Mutations in a nanobody designed against a Herbaspirillum WGR domain-containing protein

The target was a WGR domain-containing protein from Herbaspirillum.

Target sequence: MMHIEVIGQYEVVLEAYPTLSSTAWTSYLTIYRGRAAAYKSTLVLQRQAVAGTQEFRSKEQAIEMARFYAARKIAKGKF

Starting nanobody, numbered sequentially along the chain: DVQLQASGGGSVQAGGSLRLSCVASQNIDDFDYMGWYRQVPGSQRERVALILLDATFDAGSVEGRFTISRDNAKNSIYLQMNNLKPEDSAVYYCRAELDEDYWGQGTQVTVSS

A model of the two together, with the target as the first chain:
Amino acid sequence: MMHIEVIGQYEVVLEAYPTLSSTAWTSYLTIYRGRAAAYKSTLVLQRQAVAGTQEFRSKEQAIEMARFYAARKIAKGKF
Amino acid sequence: DVQLQASGGGSVQAGGSLRLSCVASQNIDDFDYMGWYRQVPGSQRERVALILLDATFDAGSVEGRFTISRDNAKNSIYLQMNNLKPEDSAVYYCRAELDEDYWGQGTQVTVSS
Repeated sequence: MMHIEVIGQYEVVLEAYPTLSSTAWTSYLTIYRGRAAAYKSTLVLQRQAVAGTQEFRSKEQAIEMARFYAARKIAKGKF
Repeated sequence: DVQLQASGGGSVQAGGSLRLSCVASQNIDDFDYMGWYRQVPGSQRERVALILLDATFDAGSVEGRFTISRDNAKNSIYLQMNNLKPEDSAVYYCRAELDEDYWGQGTQVTVSS
């Protein structure tokens, strides 16, 4: 499951994948500076697992965690 | 340097409740997220709950019986544990992420049948 969303001047890619057990979900986040209408965006957060090895009980929860984590990183100005 | 102090553990009978506290040495809004983990001897640490701003996430294994919360004025997060079961017996740890991971000292929870 993959969502692309815009937060301010950033484009965030939110992904959720089932674990091997199929009872839990992993969360991944990638952040670009730039808008979806641009043909190129600058990578500012390389694709990484959100909360390390954390597993989430649903794909919706995994996506929501990635969304809040991205908003947090953007608000702190870490790029 | 970040320090986390967990407390509130103890012994209770099955069906009882406990509230764990974790006090950070700095404003908890500085962290990317915080959470509670638990561990029984011989097993890996298990995630119990996470909190990020107003969003909370719990493990399926706690079956909605635990609630994580925060109080920024006290630099603290809490874990309200209701309807406790013997399988909830573990050492509970708090964790915070910033530039690296920080862990508190554990607090023992023991649930008797």

All structures and effects on binding described here are computational estimates, and none was measured.

Round 1. The Y33R change was predicted to hurt binding. In the starting design, which served as the first reference, Y33 of CDR1 lay against target A51, M65 and Y69. The variant could not be placed reliably on the target. A flexible, charged arginine probably suited this largely nonpolar patch less well than an aromatic ring, and Y33 was retained.

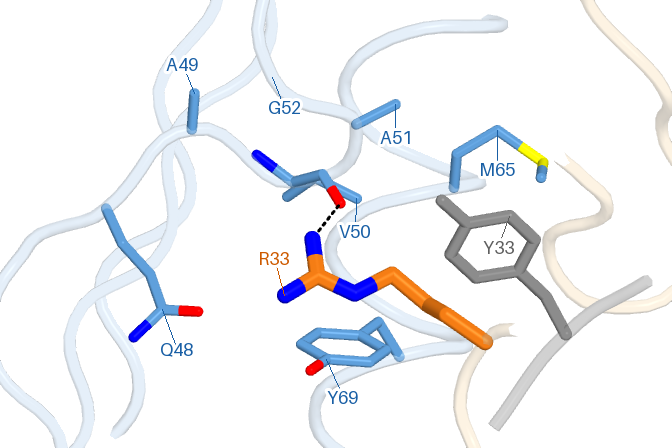
Y33R near target A51, M65 and Y69, with the old side chain in gray, the new one in orange and target residues in blue. Dashes in these pictures mark polar contacts in a single prediction; the description keeps to bonds found in a majority of the models.

Round 2. For D32N, predicted binding was about the same as in the reference. D32 of CDR1 had rested on target K73 and formed salt bridges with target K73 and K76. Asparagine keeps the size of aspartate but lacks its charge, and the variant had no dependable pose, so the contacts did not explain the even result. The mutation was not adopted.

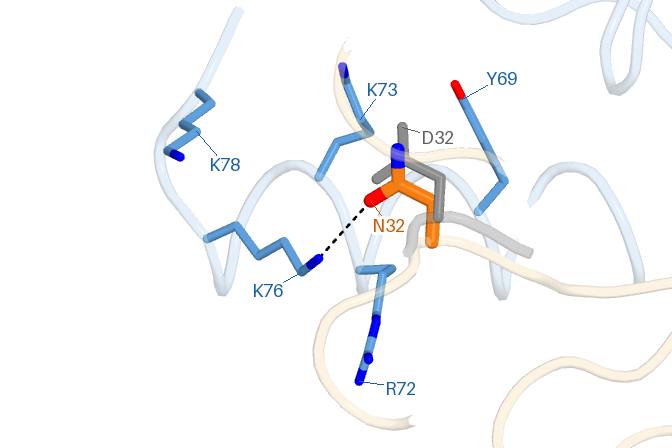
D32N beside target R72, K73, K76 and K78.

Round 3. When introduced together into CDR2, L50R, L53M and F57Y impaired predicted binding. L50 had contacted target M65, L53 had lain against target R72, and F57 had covered target Q61, E64 and M65. The variant's placement was uncertain. A charge beside the methionine or a hydroxyl on the ring could have disturbed packing, but the mutations could not be judged separately here. All were discarded.

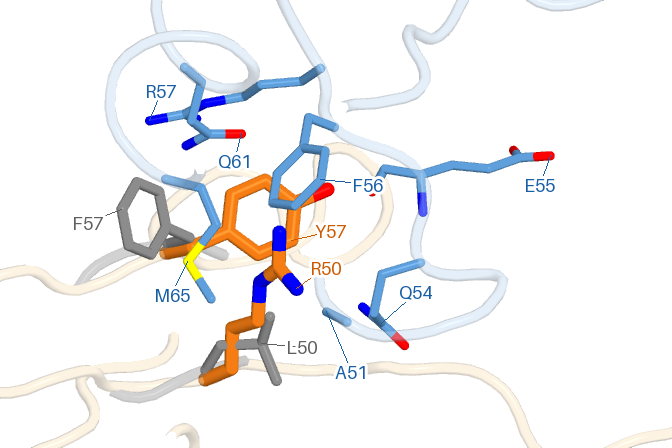
L50R and F57Y laid onto the earlier design's pose, near target A51, F56, Q61 and M65.

Round 4. With D30E, L52I and A55G, the binder was predicted to bind much more tightly, and this variant became the reference. In CDR1, E30 kept the backbone hydrogen bond that D30 had made to target K76. In CDR2, I52 sat on target M65, F68 and Y69 as leucine had, while G55 only grazed target M65 and F68, where alanine had pressed against F68.

Elsewhere, binder D29 gained a salt bridge with target R72, and framework R47 gained hydrogen bonds to target Q54 and the backbone of target A51. Binder E97 lost its hydrogen bond to target Y69. Removing a methyl group and reshaping residue 52 may have let CDR2 settle better against the helix, although no single mutation could be credited.

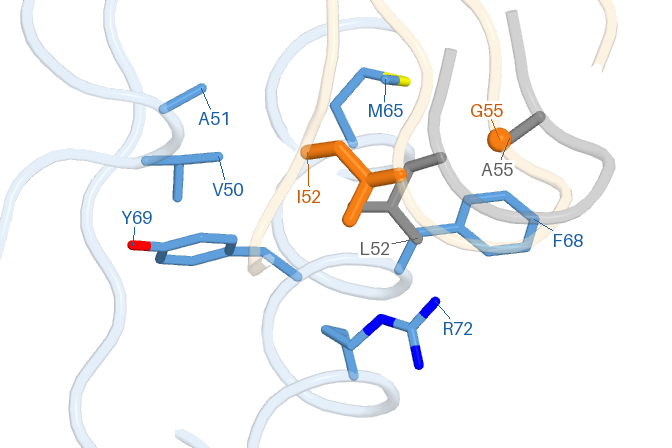
L52I and A55G near target M65, F68 and Y69.

Round 5. In the variant carrying Y33L, L50I and G55L, predicted recognition of the target was far poorer than in the reference. There, Y33 touched target A51, L50 lay among target A51, F56 and M65, and G55 sat at the edge of target M65 and F68. No reliable complex emerged. Loss of the ring, altered branching at position 50 and added bulk at position 55 were all plausible causes, and none of the mutations was kept.

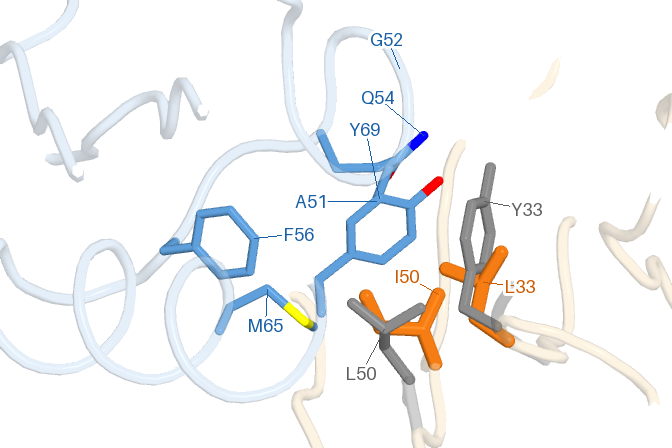
Y33L and L50I near target A51, F56, M65 and Y69.

Round 6. The D58Y variant was dropped, as it was predicted to bind far worse. D58 of CDR2 had held target R57 through a salt bridge and a backbone hydrogen bond, whereas tyrosine merely brushed target Q61. Binder R47 gained contacts with target E55 and F56, and binder F57 with target E64. However, binder R47 and L50 lost their hold on target A51, and binder D29 lost its salt bridge with target R72. The aspartate probably anchored this edge of the interface.

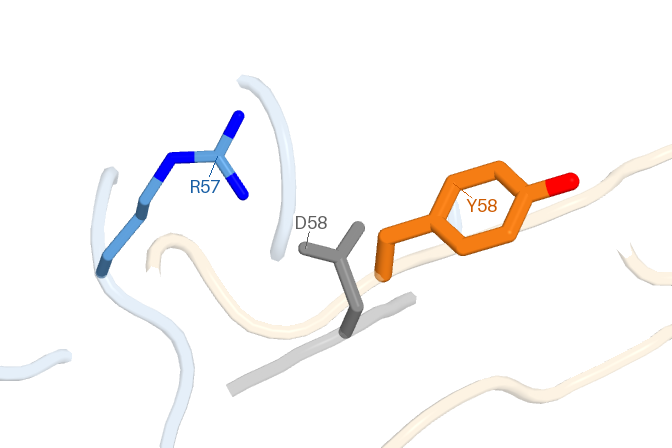
D58Y beside target R57.

Round 7. The Y33F change helped predicted binding and was carried into the reference. Phenylalanine lay against target A51 just as tyrosine had, and binder F31 lost a backbone hydrogen bond to target R72. The contacts therefore did not account for the gain. One possibility was that the hydroxyl had been costly to bury and that the ring alone supplied the useful packing.

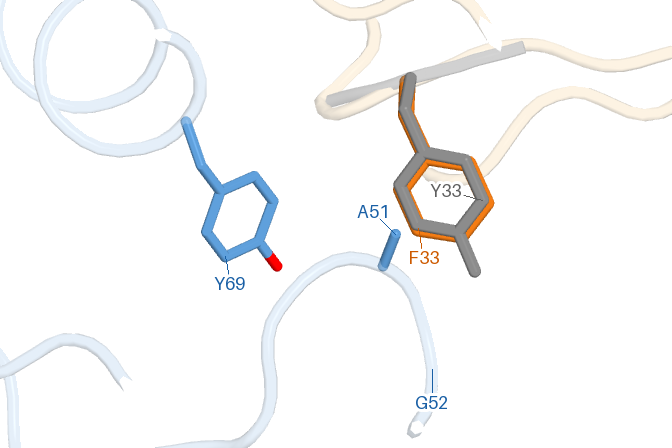
Y33F near target A51, G52 and Y69.

Round 8. For D99E, modelled binding was essentially unaffected. Neither residue at this CDR3 position made a persistent contact with the target. Lengthening an acidic side chain away from the interface presumably mattered little, and D99 stayed.

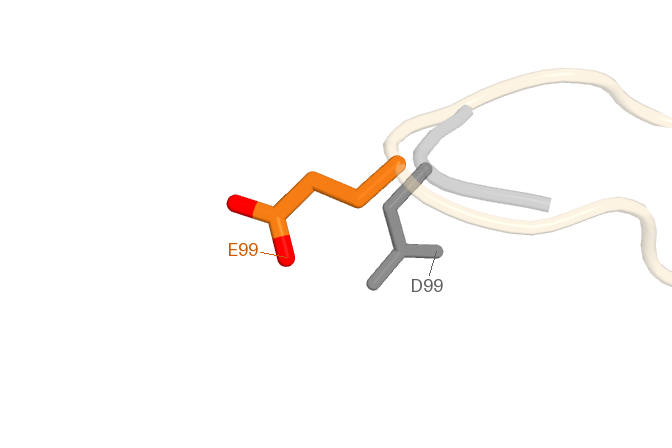
D99E, with no target residue close enough to be drawn.

Round 9. When introduced into the reference, F31N severely impaired predicted binding and was rejected. F31 of CDR1 had made only glancing contact with target R72 and K76, yet the variant could not be positioned with confidence. So little direct contact did not explain the loss. The ring may instead have supported the loop that presented binder D29, E30 and D32 to the target's basic residues.

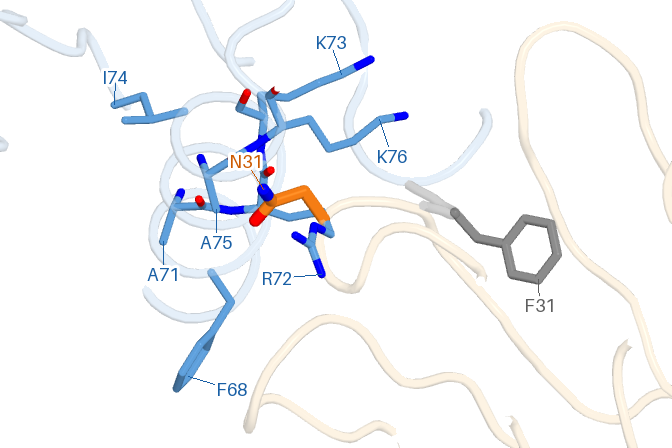
F31N laid onto the earlier design's pose, near target R72, K73 and K76.

Round 10. With D32N, F33L and G55P, the binder was expected to bind much less tightly, and the reference stood. The mutations removed the charge facing target K73 and K76, replaced the ring on target A51, and put a rigid proline next to target M65 and F68. The resulting pose was unreliable. D32N alone had been roughly neutral in an earlier background, which cast more suspicion on F33L and G55P without separating them.

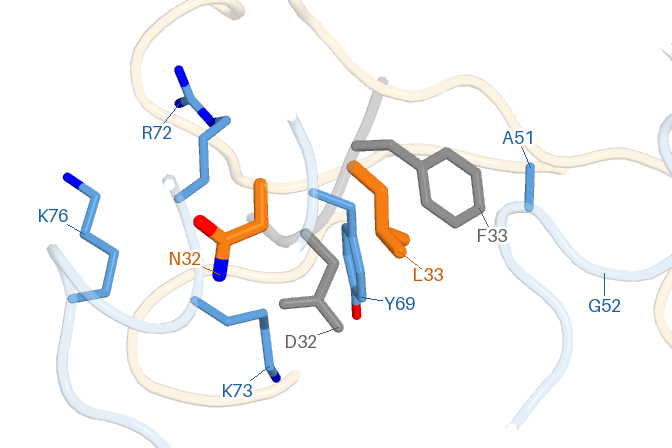
D32N and F33L near target A51, Y69, K73 and K76.

Round 11. In the L53V variant, predicted recognition fell far below that of the reference. L53 of CDR2 had spanned target F68, A71 and R72 on the helix, and no dependable pose was found with valine. Valine is also hydrophobic, but it is shorter and branches next to the backbone, so it probably could not fill the same space. Leucine was retained.

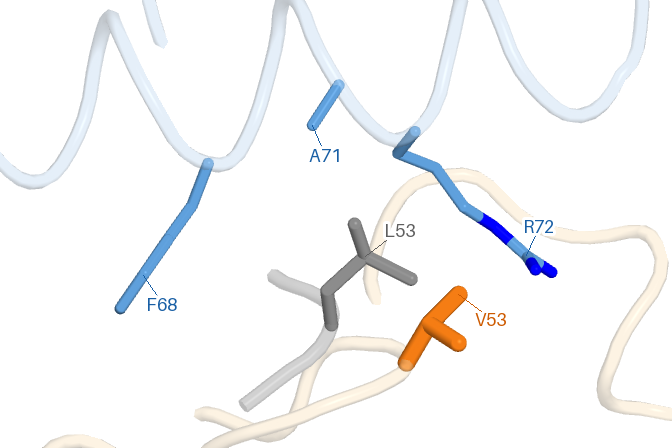
L53V near target F68, A71 and R72.

Round 12. The F33V variant was set aside, with much weaker predicted binding. Valine contacted target Y69 in place of target A51, and the binder shifted. Binder D32 gave up its packing on target K73 and paired with target R72, while the backbone hydrogen bond of binder E30 moved from target K76 to R72. Binder D29 lost its salt bridge. Together with the other substitutions at position 33, this suggested that an aromatic ring helped hold CDR1 in register.

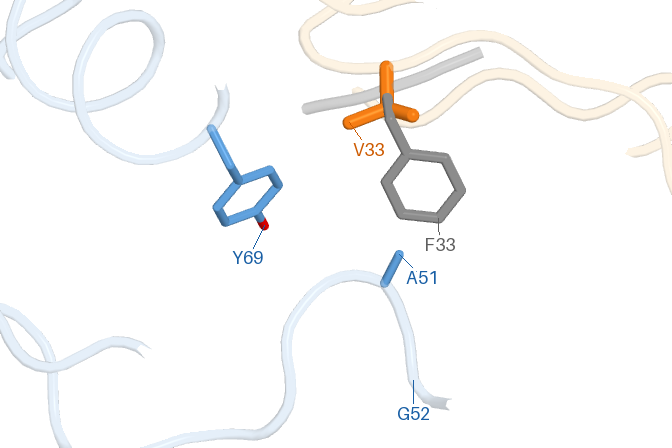
F33V near target A51, G52 and Y69.

Round 13. The L98D change was predicted to help binding, and the variant became the reference. Both residues at this CDR3 position made only marginal contact with target K76, and no new salt bridge appeared. The contacts thus offered no clear explanation, although a small polar residue may have suited this site near a lysine better than leucine did.

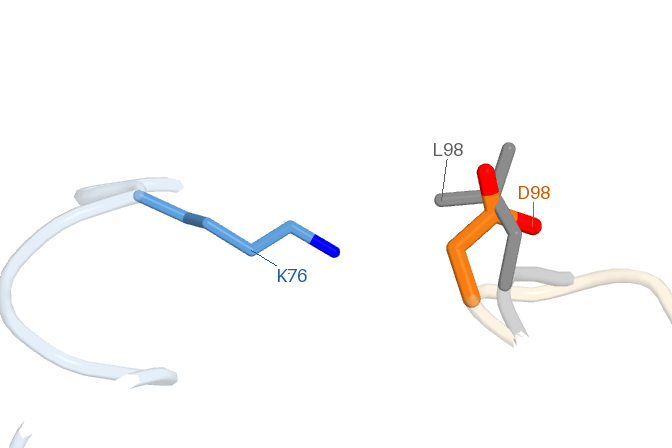
L98D beside target K76.

Round 14. For I52Y, predicted binding suffered greatly. I52 had nestled against target M65, F68 and Y69, and the tyrosine variant had no trustworthy placement. Both leucine and isoleucine had fitted this hydrophobic patch, so the larger, rigid ring was probably too bulky. I52 was kept.

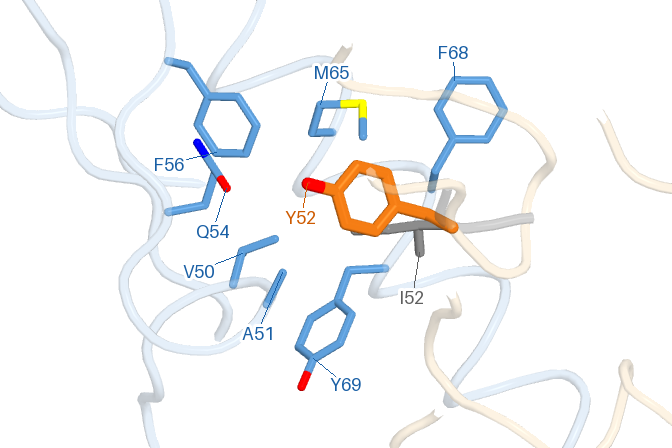
I52Y laid onto the earlier design's pose, near target M65, F68 and Y69.

Round 15. When introduced into CDR2, G55R strongly impaired predicted binding and was not retained. Whereas glycine had only skimmed target M65 and F68, arginine lay on F68 and formed a salt bridge with target E64. The binder moved, bringing its D32, F33 and I52 to target K78, Y69 and R72, respectively. Binder D29 lost its grip on target R72, and binder R47 its hydrogen bond to the backbone of target A51. The new contacts apparently did not compensate for displacing the binder.

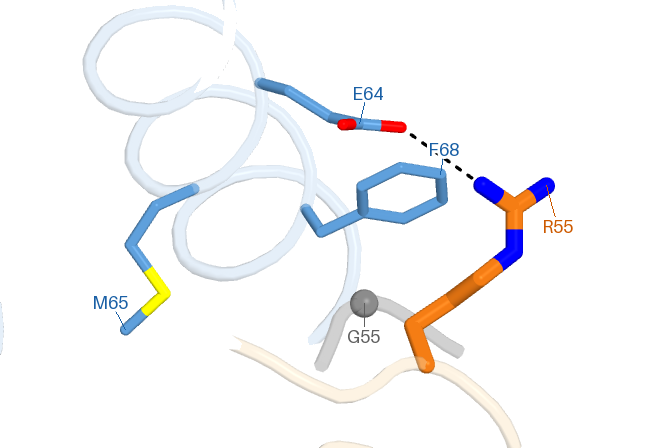
G55R near target E64, M65 and F68.

Round 16. With F57Y alone, the binder was predicted to bind far less tightly. F57 of CDR2 had fitted against target Q54, F56 and Q61, and the variant's pose was uncertain. The added hydroxyl may have lacked room or a hydrogen-bonding partner. This mutation could therefore have contributed to the loss in round 3, and phenylalanine stayed.

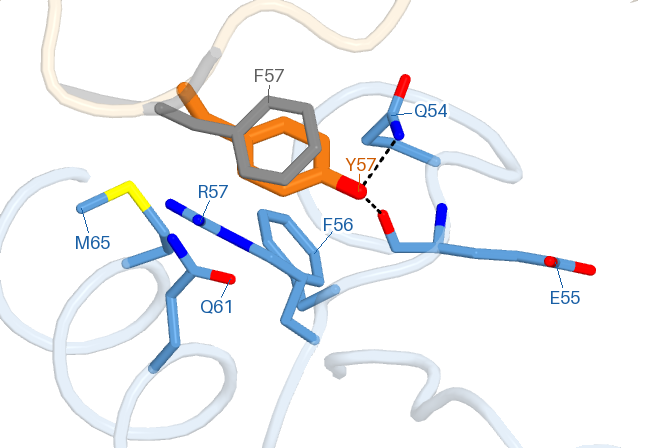
F57Y near target Q54, F56 and Q61.

Round 17. In the L50G variant, modelled recognition was far poorer than in the reference. L50 had bridged target A51, Q54 and F56 in the loop and M65 in the helix, whereas glycine made no lasting contact. CDR1 also changed partners, with binder E30 and D32 engaging target R72 as binder D29 released it and E30 lost its bond to target K76. Removing the side chain probably left a cavity that unsettled the wider interface, and L50 was retained.

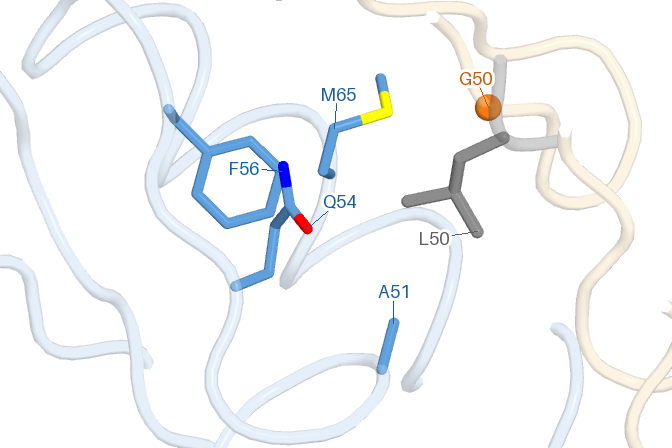
L50G near target A51, Q54, F56 and M65.

Round 18. The T56P variant was rejected, as its predicted binding was much worse. T56 of CDR2 had made only slight contact with target Q61 and M65, but the variant could not be placed reliably. Proline restricts the backbone and lacks an amide hydrogen, so it may have distorted the segment carrying binder F57 and D58.

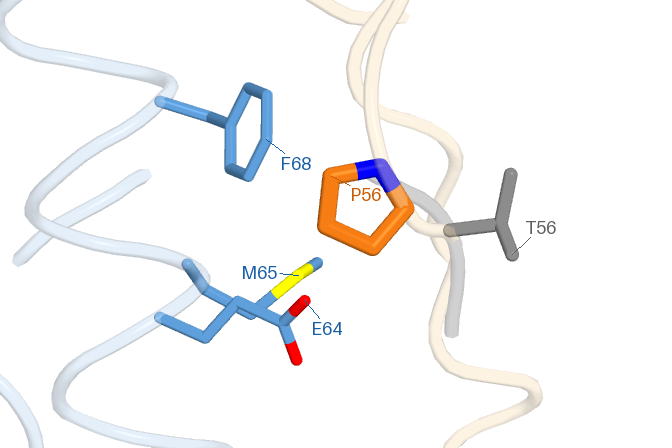
T56P near target E64, M65 and F68.

Round 19. The D98N change was about neutral for predicted binding, and D98 remained. Asparagine, like aspartate, only just reached target K76. The gain in round 13 therefore probably owed more to replacing leucine with a small polar residue than to adding negative charge.

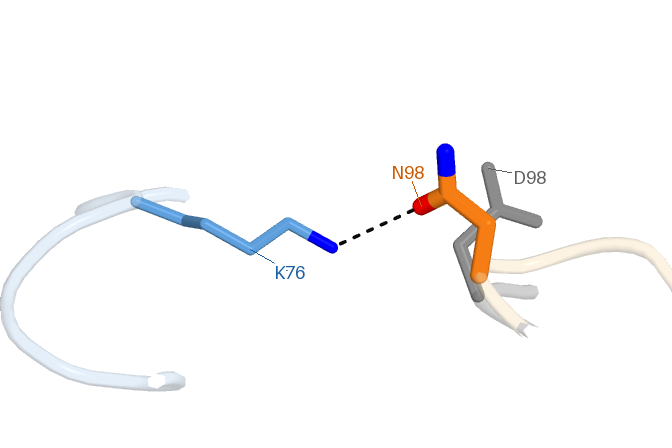
D98N beside target K76.

The best design overall was the reference from round 13, carrying D30E, Y33F, L52I, A55G and L98D. It was predicted to bind far better than the starting nanobody, and its interface was modelled with confidence.

Final sequence: DVQLQASGGGSVQAGGSLRLSCVASQNIDEFDFMGWYRQVPGSQRERVALIILDGTFDAGSVEGRFTISRDNAKNSIYLQMNNLKPEDSAVYYCRAEDDEDYWGQGTQVTVSS

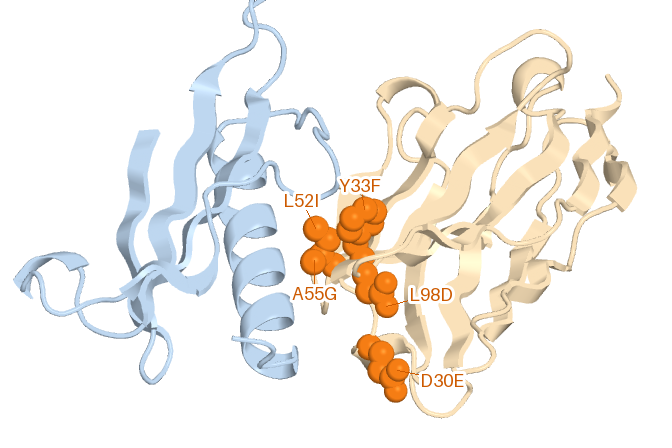
The whole final complex, with the target in pale blue, the binder in pale orange and side chains that differ from the start as orange spheres.

The predictions favored closely fitted hydrophobic side chains, mostly in CDR2, over the target's helix and adjoining loop. These were binder L50 on target A51, F56 and M65, binder I52 on target M65, F68 and Y69, and binder L53 on target F68, A71 and R72. Phenylalanine was preferred to tyrosine both at binder position 33, against target A51, and at position 57, against target F56. F31 also appeared important despite its slight contact.

Around this core, the predictions favored acidic residues facing the target's basic ones. Binder D29 paired with target R72, binder D58 with target R57, and binder D32 with target K73 and K76, although the charge at position 32 appeared dispensable in the starting design. Framework R47 added hydrogen bonds to the target loop, and a small polar residue suited position 98. Framework R70 remained near the like-charged target R72, a possible liability that was not tested.

The predictions disfavored smaller side chains at binder positions 31, 33, 50 and 53, arginine at 33, tyrosine at 52 or 58, and proline at 56. Position 55 was best left as glycine, since even a new salt bridge there came with a shifted pose and much weaker predicted binding.